The target is hypoxanthine phosphoribosyltransferase from Bacteroidales.

Target sequence: MKENVIKLHDKKFKVMIPAAKIEEAVAAVAAKINEDYREKRNPLFLGVLNGSFMFMSDLLKKIDFNCEISFVKLSSYCGTSSSGDVKCLIGLGNNIEGRDVIIVEDIVDTGASIEHMVEELKTKKPASIRVCTLFFKPKAYQRQIPIDYPAMHIGNEFIVGYGLDYDQLGRNYKDVYVVTE

Starting binder sequence: GEEEEIRERQEKEMLEDFEYPLTVALQRGWTRALMNQLFRALERNVAENDYSPEFVAKFEALIERFRALI

The two are predicted to dock like this:
């Protein structure tokens, strides 16, 4: 078992969600995805870098159908010019026209990022888009896009671990920690 | 100038963002087939975006390094 308290930069964190509970939640989400997609032709899992990758890695081990993976990053700077507050997807190289796409996120808070991503992907005419997230904050959520596969709900906690970082540190821990001071 | 510094910082961050999934996948024992799929996904990203020649060279070295580990 990892330490109960860790320090990252100027803050201390304690275990909030142990790895065993994360595994249970990931398994439950994987089971739902398997049921919904088993008969689909080669769905695409689209991971949002970098926070989602730990979750995506464990999720994929439990997927029982043929699929492809890809990754994107949301950026305020698109190519050679800045677009101010407009975000763009960097890294979608796959042709997704007519494909079943599953977005994999680490956390959905207000939904601004996921709404932008879904709107951008829709312009490429996929057959379907569904959203899978490790953490969902239902009280903070302000959008109409459904969150199809939330593994766990959280409140307003500031959390790290399992791919989530505080200023570049903490992604490597297998448990999820919440800030204490 | 300032624009070149921003581009250099963004590309450094993107290279680190690409190395993280490679490191995690290797540590978690992804099969050669899954690692190859990850390589292809990242290679498509680089090929379809307008990164500097310096970034592309560093990216290719990164991929070659991880290919040697599997």
């Amino acid at each position: 078992m990892k330490e109960n308290v860790i320090k990252l930069h100027d803050k201390k964190f304690k275990v909030m969600i142990p790895a065993a509970k994360i595994e249970e939640a990931v398994a439950a989400v994987a089971a739902k995805i398997n049921e919904d997609y088993r008969e689909k032709r080669n769905p695409l899992f689209l991971g949002v870098l970098n926070g989602s990758f730990m979750f995506m890695s464990d999720l994929l081990k439990k997927i029982d159908f043929n699929c492809e993976i890809s990754f994107v990053k949301l950026s305020s700077y698109c190519g050679t010019s800045s677009s101010g507050d407009v975000k763009c997807l960097i890294g979608l190289g796959n042709n997704i026209e007519g494909r079943d796409v599953i977005i994999v996120e680490d956390i959905v808070d207000t939904g601004a990022s996921i709404e932008h991503m879904v709107e951008e992907l829709k312009t490429k005419k996929p057959a379907s888009i569904r959203v899978c997230t490790l953490f969902f904050k239902p009280k903070a959520y302000q959008r109409q896009i459904p969150i199809d596969y939330p593994a766990m709900h959280i409140g307003n906690e500031f959390i790290v671990g399992y791919g989530l970082d505080y200023d570049q540190l903490g992604r490597n821990y297998k448990d999820v920690y919440v800030v204490t001071e | 100038g300032e624009e070149e510094e921003i581009r250099e910082r963004q590309e450094k961050e993107m290279l680190e963002d690409f190395e993280y999934p490679l490191t995690v996948a290797l540590q978690r024992g992804w099969t050669r087939a899954l690692m190859n799929q990850l390589f292809r996904a990242l290679e498509r990203n680089v090929a379809e975006n307008d990164y500097s020649p310096e970034f592309v060279a560093k990216f290719e070295a990164l991929i070659e390094r991880f290919r040697a580990l599997i």

All structures and binding effects described here are computed, and none has been measured.

The first trial makes three mutations in the binder: W30E, A41P and Y51R. W30 lies in a loop against the target's F53, S57, L60 and I69, hydrogen bonding to S57. A41, in helix 2, touches the target's S70 and F71, and the loop residue Y51 grazes its I90. The variant ranks far lower than the starting design and is discarded. No reliable binding pose emerges. A charge on a largely hydrophobic patch and a proline within a helix are both plausible causes.

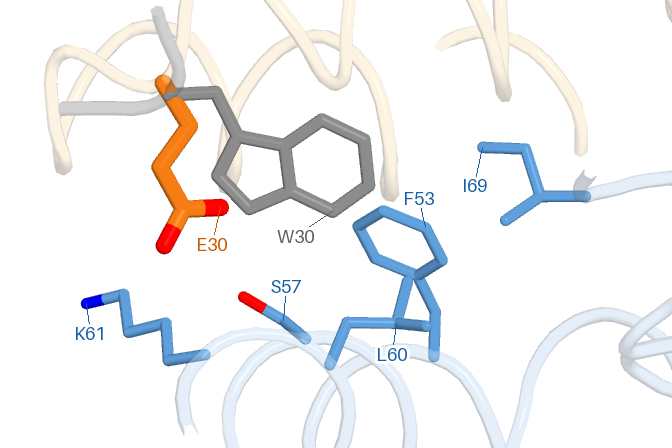
W30E overlaid on the earlier pose near target F53, S57, L60 and I69, with the old side chain gray, the new one orange and target residues blue. These views use one predicted model apiece and draw its polar contacts as dashes; a bond that most other predictions lack is treated as absent in the text.

Trial 2 combines R9L, D17G and A57R. In helix 1, D17 hydrogen bonds to the target's N50 and forms a salt bridge with its K73, while R9 and A57 have no stable target contacts. This variant is predicted to bind more tightly and becomes the best design so far. L9 meets the target's Y77, G17 only skims the surface, and R57 stays clear. The binder's E13 now reaches the target's K73 and S76, perhaps compensating for the aspartate, though no single mutation can be credited.

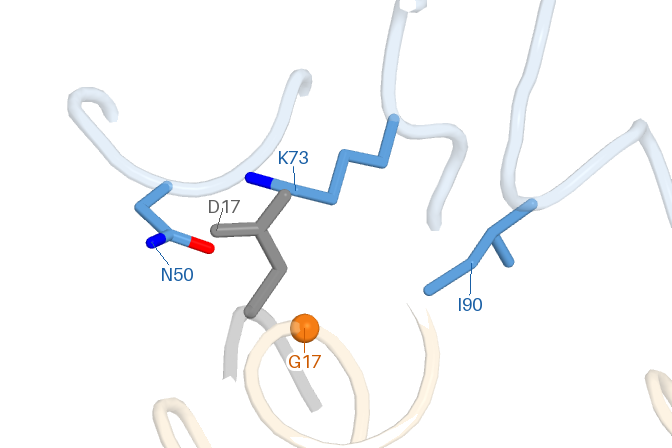
D17G beside target N50, K73 and I90.

Trial 3 tests N49Q, at a binder loop residue that brushes the target's G91, L92 and G93. The mutation is expected to hurt and is dropped. Q49 touches the target's I90 in a shifted pose, and the binder's L9 and E13 lose contacts. The longer side chain may fit this loop less well.

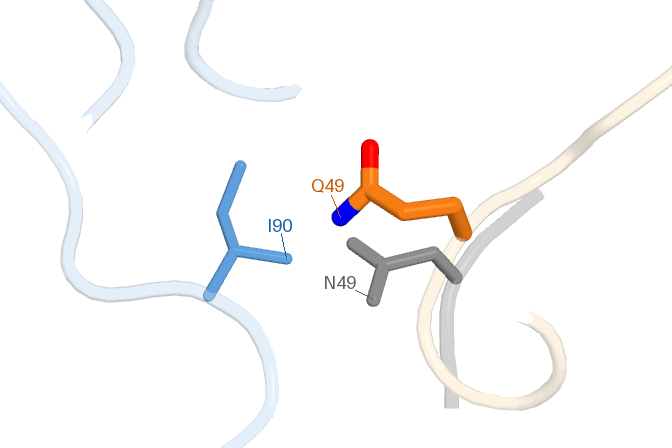
N49Q near target I90, with the old binder overlaid on the new pose.

In trial 4, F18K replaces a helix 1 residue that rests on the target's I90. The variant is expected to be a much weaker binder and is set aside. It cannot be placed reliably on the target, possibly because lysine brings a charge to a hydrophobic spot near the target's likewise positive K73.

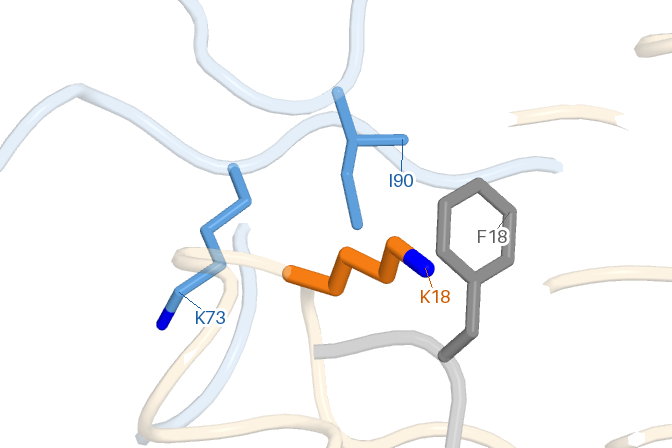
F18K overlaid on the earlier pose, near target K73 and I90.

Trial 5 introduces A41H where the alanine now touches the target's I69. The design ranks far higher, making it the best so far. H41 keeps that contact and hydrogen bonds to the I69 backbone, while the binder's Q10 and E13 gain hydrogen bonds to the target's Y77 backbone and S75. Histidine probably covers more of this strand than alanine can.

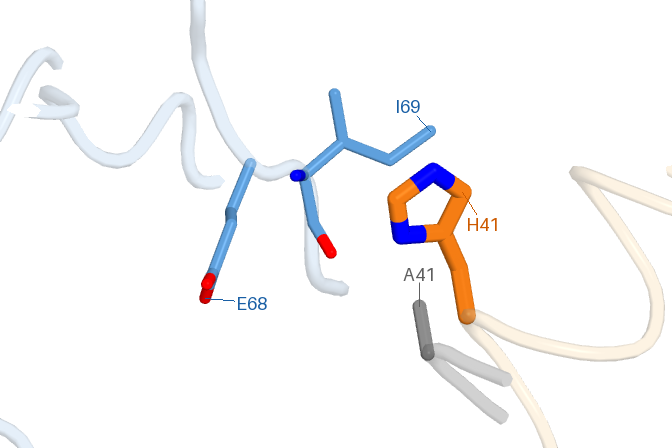
A41H beside target E68 and I69.

Trial 6 makes P21V in helix 1, where proline contacts the target's L49 and F53. The mutation is predicted to be advantageous and is carried forward. V21 lies against the target's F53 and F71, and the binder's M14 also reaches F71. Valine likely suits these aromatic rings while restoring the helical backbone hydrogen bond that proline cannot donate.

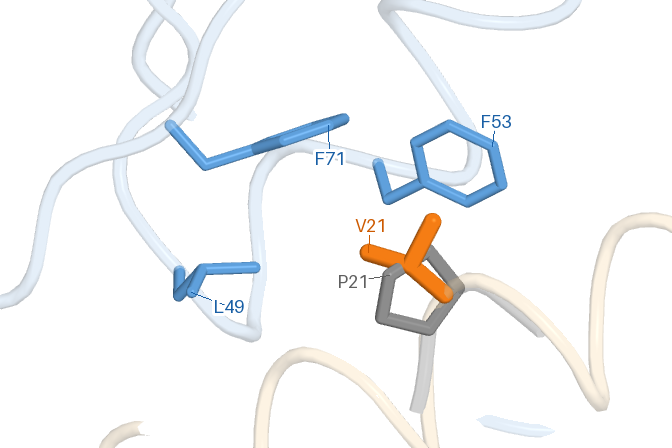
P21V among target L49, F53 and F71.

Trial 7 tests L34Q at a helix 2 position with no lasting target contact. The ranking is essentially unchanged, and leucine stays. Glutamine does not engage the target either, which probably explains the indifference.

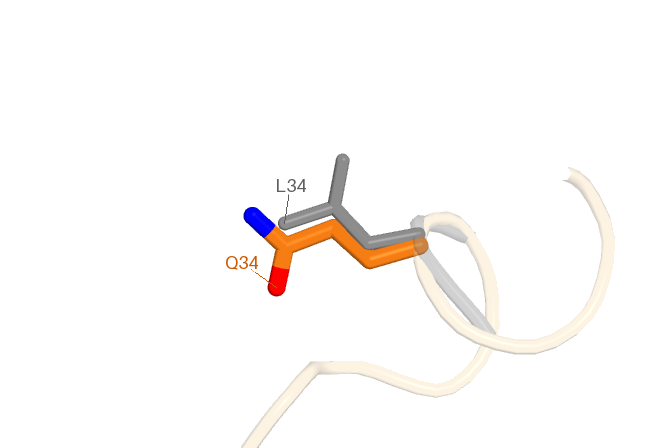
L34Q, with no target residue close enough to draw.

Trial 8 pairs N45M with Y51P. In helix 2, N45 now hydrogen bonds to the target's S70 and the backbone of its F71 and G91, while Y51 lightly touches its I90 and G91. The pair is predicted to be highly damaging and is rejected. The pose shifts, with M45 against the target's L49, F71, V72, K73 and I90, and P51 out of contact. Methionine cannot replace the amide's hydrogen bonds, a likely cost, although the proline may contribute.

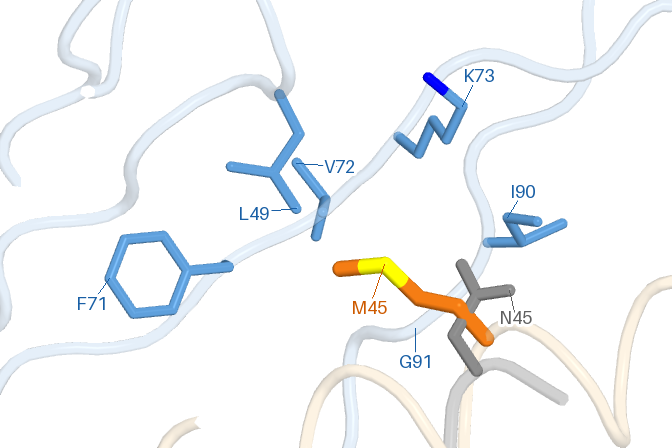
N45M near target L49, F71, K73 and G91, with the old binder overlaid on the new pose.

Trial 9 brings together V21F, N45Y and E48I. V21 touches the target's F53 and F71, N45 bonds to its S70, F71 and G91, and E48 hydrogen bonds to its N94 and N95. Predicted binding is much weaker, so none is kept. F21 extends to the target's M56 and S57, Y45 retains only the G91 hydrogen bond, and I48 merely touches N94. Lost polar bonds or crowding by the rings could be responsible.

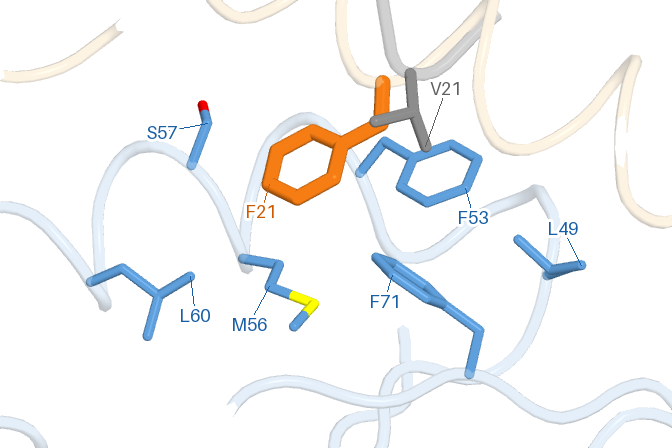
V21F among target F53, M56, S57 and F71.

In trial 10, A25R alters a helix 1 residue that sits against the target's F53. The variant ranks far lower and is abandoned. No dependable complex is predicted, suggesting that a long, charged side chain does not fit this close hydrophobic contact.

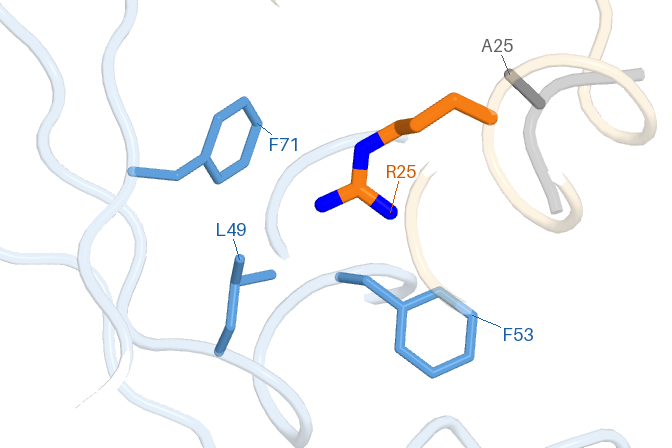
A25R overlaid on the earlier pose, near target L49, F53 and F71.

Trial 11 makes I63L in helix 3, away from the interface. The mutation is predicted to be tolerated, without a gain, and is not retained. Leucine is chemically similar and likewise makes no target contact.

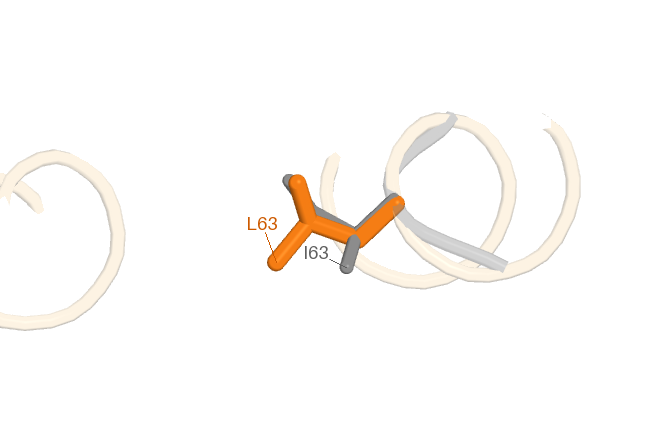
I63L, with no target residue near enough to show.

Trial 12 combines L9R, N36H and R67K. Of the original residues, only L9 touches the target, at Y77. The variant ranks about level with the best design so far, which stands. R9 still lies against that tyrosine, and H36 and K67 stay off the target, so position 9 apparently does not require leucine.

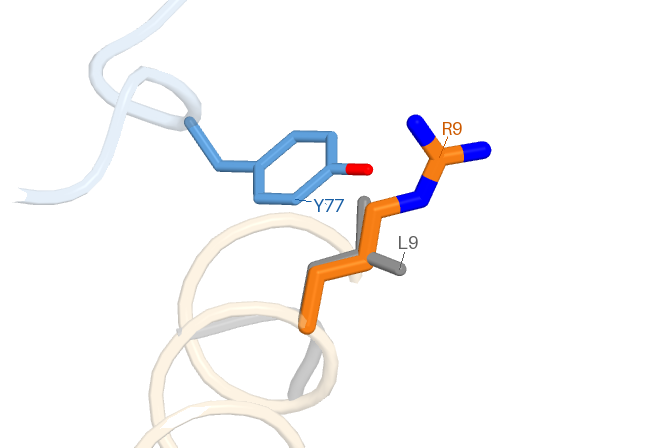
L9R beside target Y77.

Trial 13 tests L42F, where the helix 2 leucine contacts the target's F71. This is expected to hurt greatly, and leucine is kept. F42 meets the target's L49 and I90 instead, the pose moves, and the binder's E13 loses its hydrogen bond to the target's S75. The ring is probably too bulky for the space leucine fills.

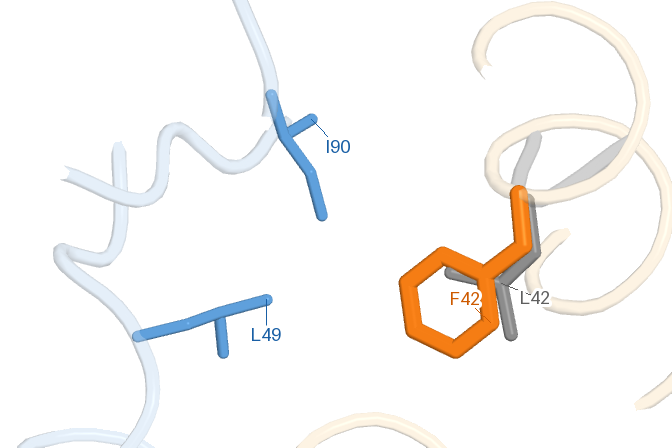
L42F near target L49 and I90, with the old binder overlaid on the new pose.

Trial 14 pairs R44K with N49E. R44 forms a salt bridge with the target's E68, and N49 now hydrogen bonds to its G91 backbone. The result is expected to be a far weaker binder and is discarded. K44 keeps the bridge but lies near the target's positive R99, and E49 hardly contacts the loop. The binder's N45 and E48 also lose bonds to the target's backbone. Charge repulsion or the loss of asparagine's hydrogen bond donor may loosen this whole region.

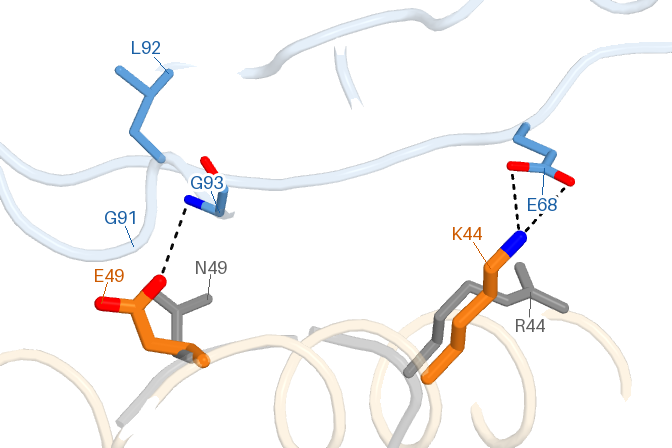
N49E and R44K near target E68, G91, L92 and G93.

Trial 15 makes E13D, R28H and N49H. E13 touches the target's K73 and Y77 and hydrogen bonds to its S75. R28 touches the target's M54, hydrogen bonds to its S57 and pairs with its D58, while N49 bonds to its G91. The variant ranks lower and is dropped. D13 keeps the S75 bond and forms a salt bridge with K73, H49 bonds to the target's L92 backbone instead, and H28 retains only M54. Losing the D58 salt bridge is a plausible cause, as is replacing N49.

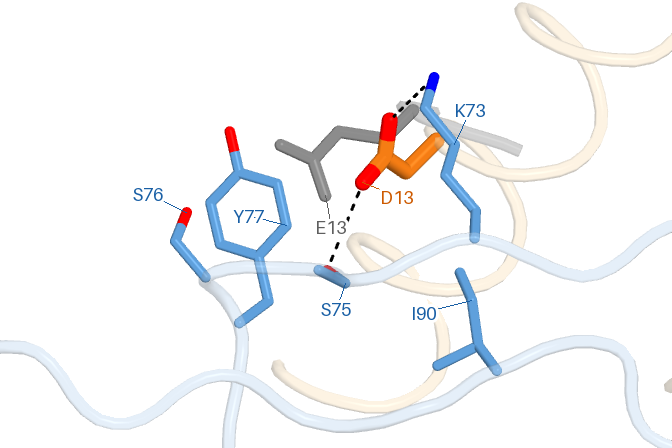
E13D near target K73, S75 and Y77.

Trial 16 combines Q37F in helix 2 with I63L, at positions that currently lack stable target contacts. The design is predicted to bind more tightly and becomes the best so far. F37 rests on the target's I69, although the binder's H41 loses its hydrogen bond there, and L63 remains out of contact. Since I63L alone made little difference, the new hydrophobic contact probably supplies the gain.

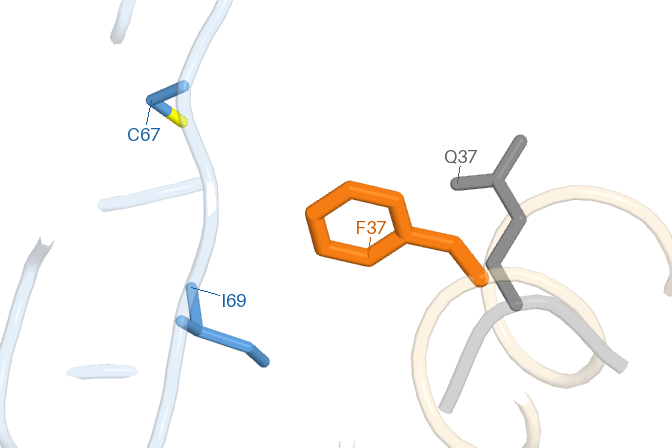
Q37F beside target C67 and I69.

Trial 17 pairs L9S with E13D. Both original residues touch the target's Y77, and E13 also contacts its K73 and hydrogen bonds to its S75. The pair is predicted to be tolerated but brings no improvement and is not adopted. S9 leaves the interface and D13 keeps only K73. The binder's Q10 picks up a hydrogen bond to S75, which may offset the losses.

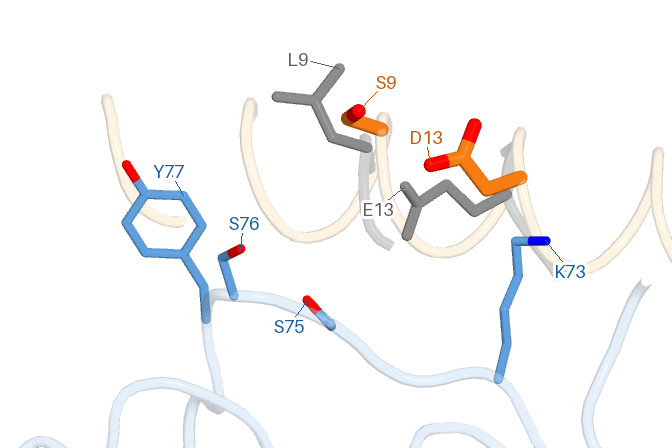
E13D and L9S near target K73, S75, S76 and Y77.

The best design overall comes from trial 16. It carries R9L, D17G, P21V, Q37F, A41H, A57R and I63L, and ranks far higher than the start, with a confidently predicted interface.

Final binder sequence: GEEEEIRELQEKEMLEGFEYVLTVALQRGWTRALMNFLFRHLERNVAENDYSPEFVRKFEALLERFRALI

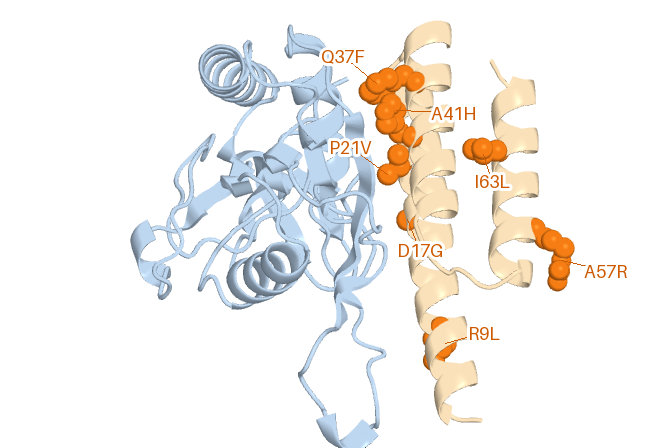
The final complex, with the target pale blue, the binder pale orange and side chains that differ from the start as orange spheres.

The predictions favor a binder that covers the target's L49, F53 and F71 with closely fitted hydrophobic side chains. The binder's M14, F18, V21, V24, A25, W30, L38 and L42 provide this surface, and size appears to matter, with valine suiting position 21, alanine 25 and leucine 42. At the target's I69 there is room for more, and the favored rings are phenylalanine at binder position 37 and histidine at 41.

Around this core, the predictions favor keeping the binder's polar partners: R28 for the target's D58, R44 for its E68, and N45, E48 and N49 for its S70, the backbone of its F71 and G91, and its N94 and N95. Much of that evidence comes from combined mutations, but every variant replacing N45 or N49 ranks lower. Binder positions 9 and 13, near the target's Y77, are more forgiving, as are the positions tested away from the interface. The predictions argue against charges in the hydrophobic core, extra bulk where the fit is already close, and trading hydrogen bonds to the target's backbone for hydrophobic contact at position 45.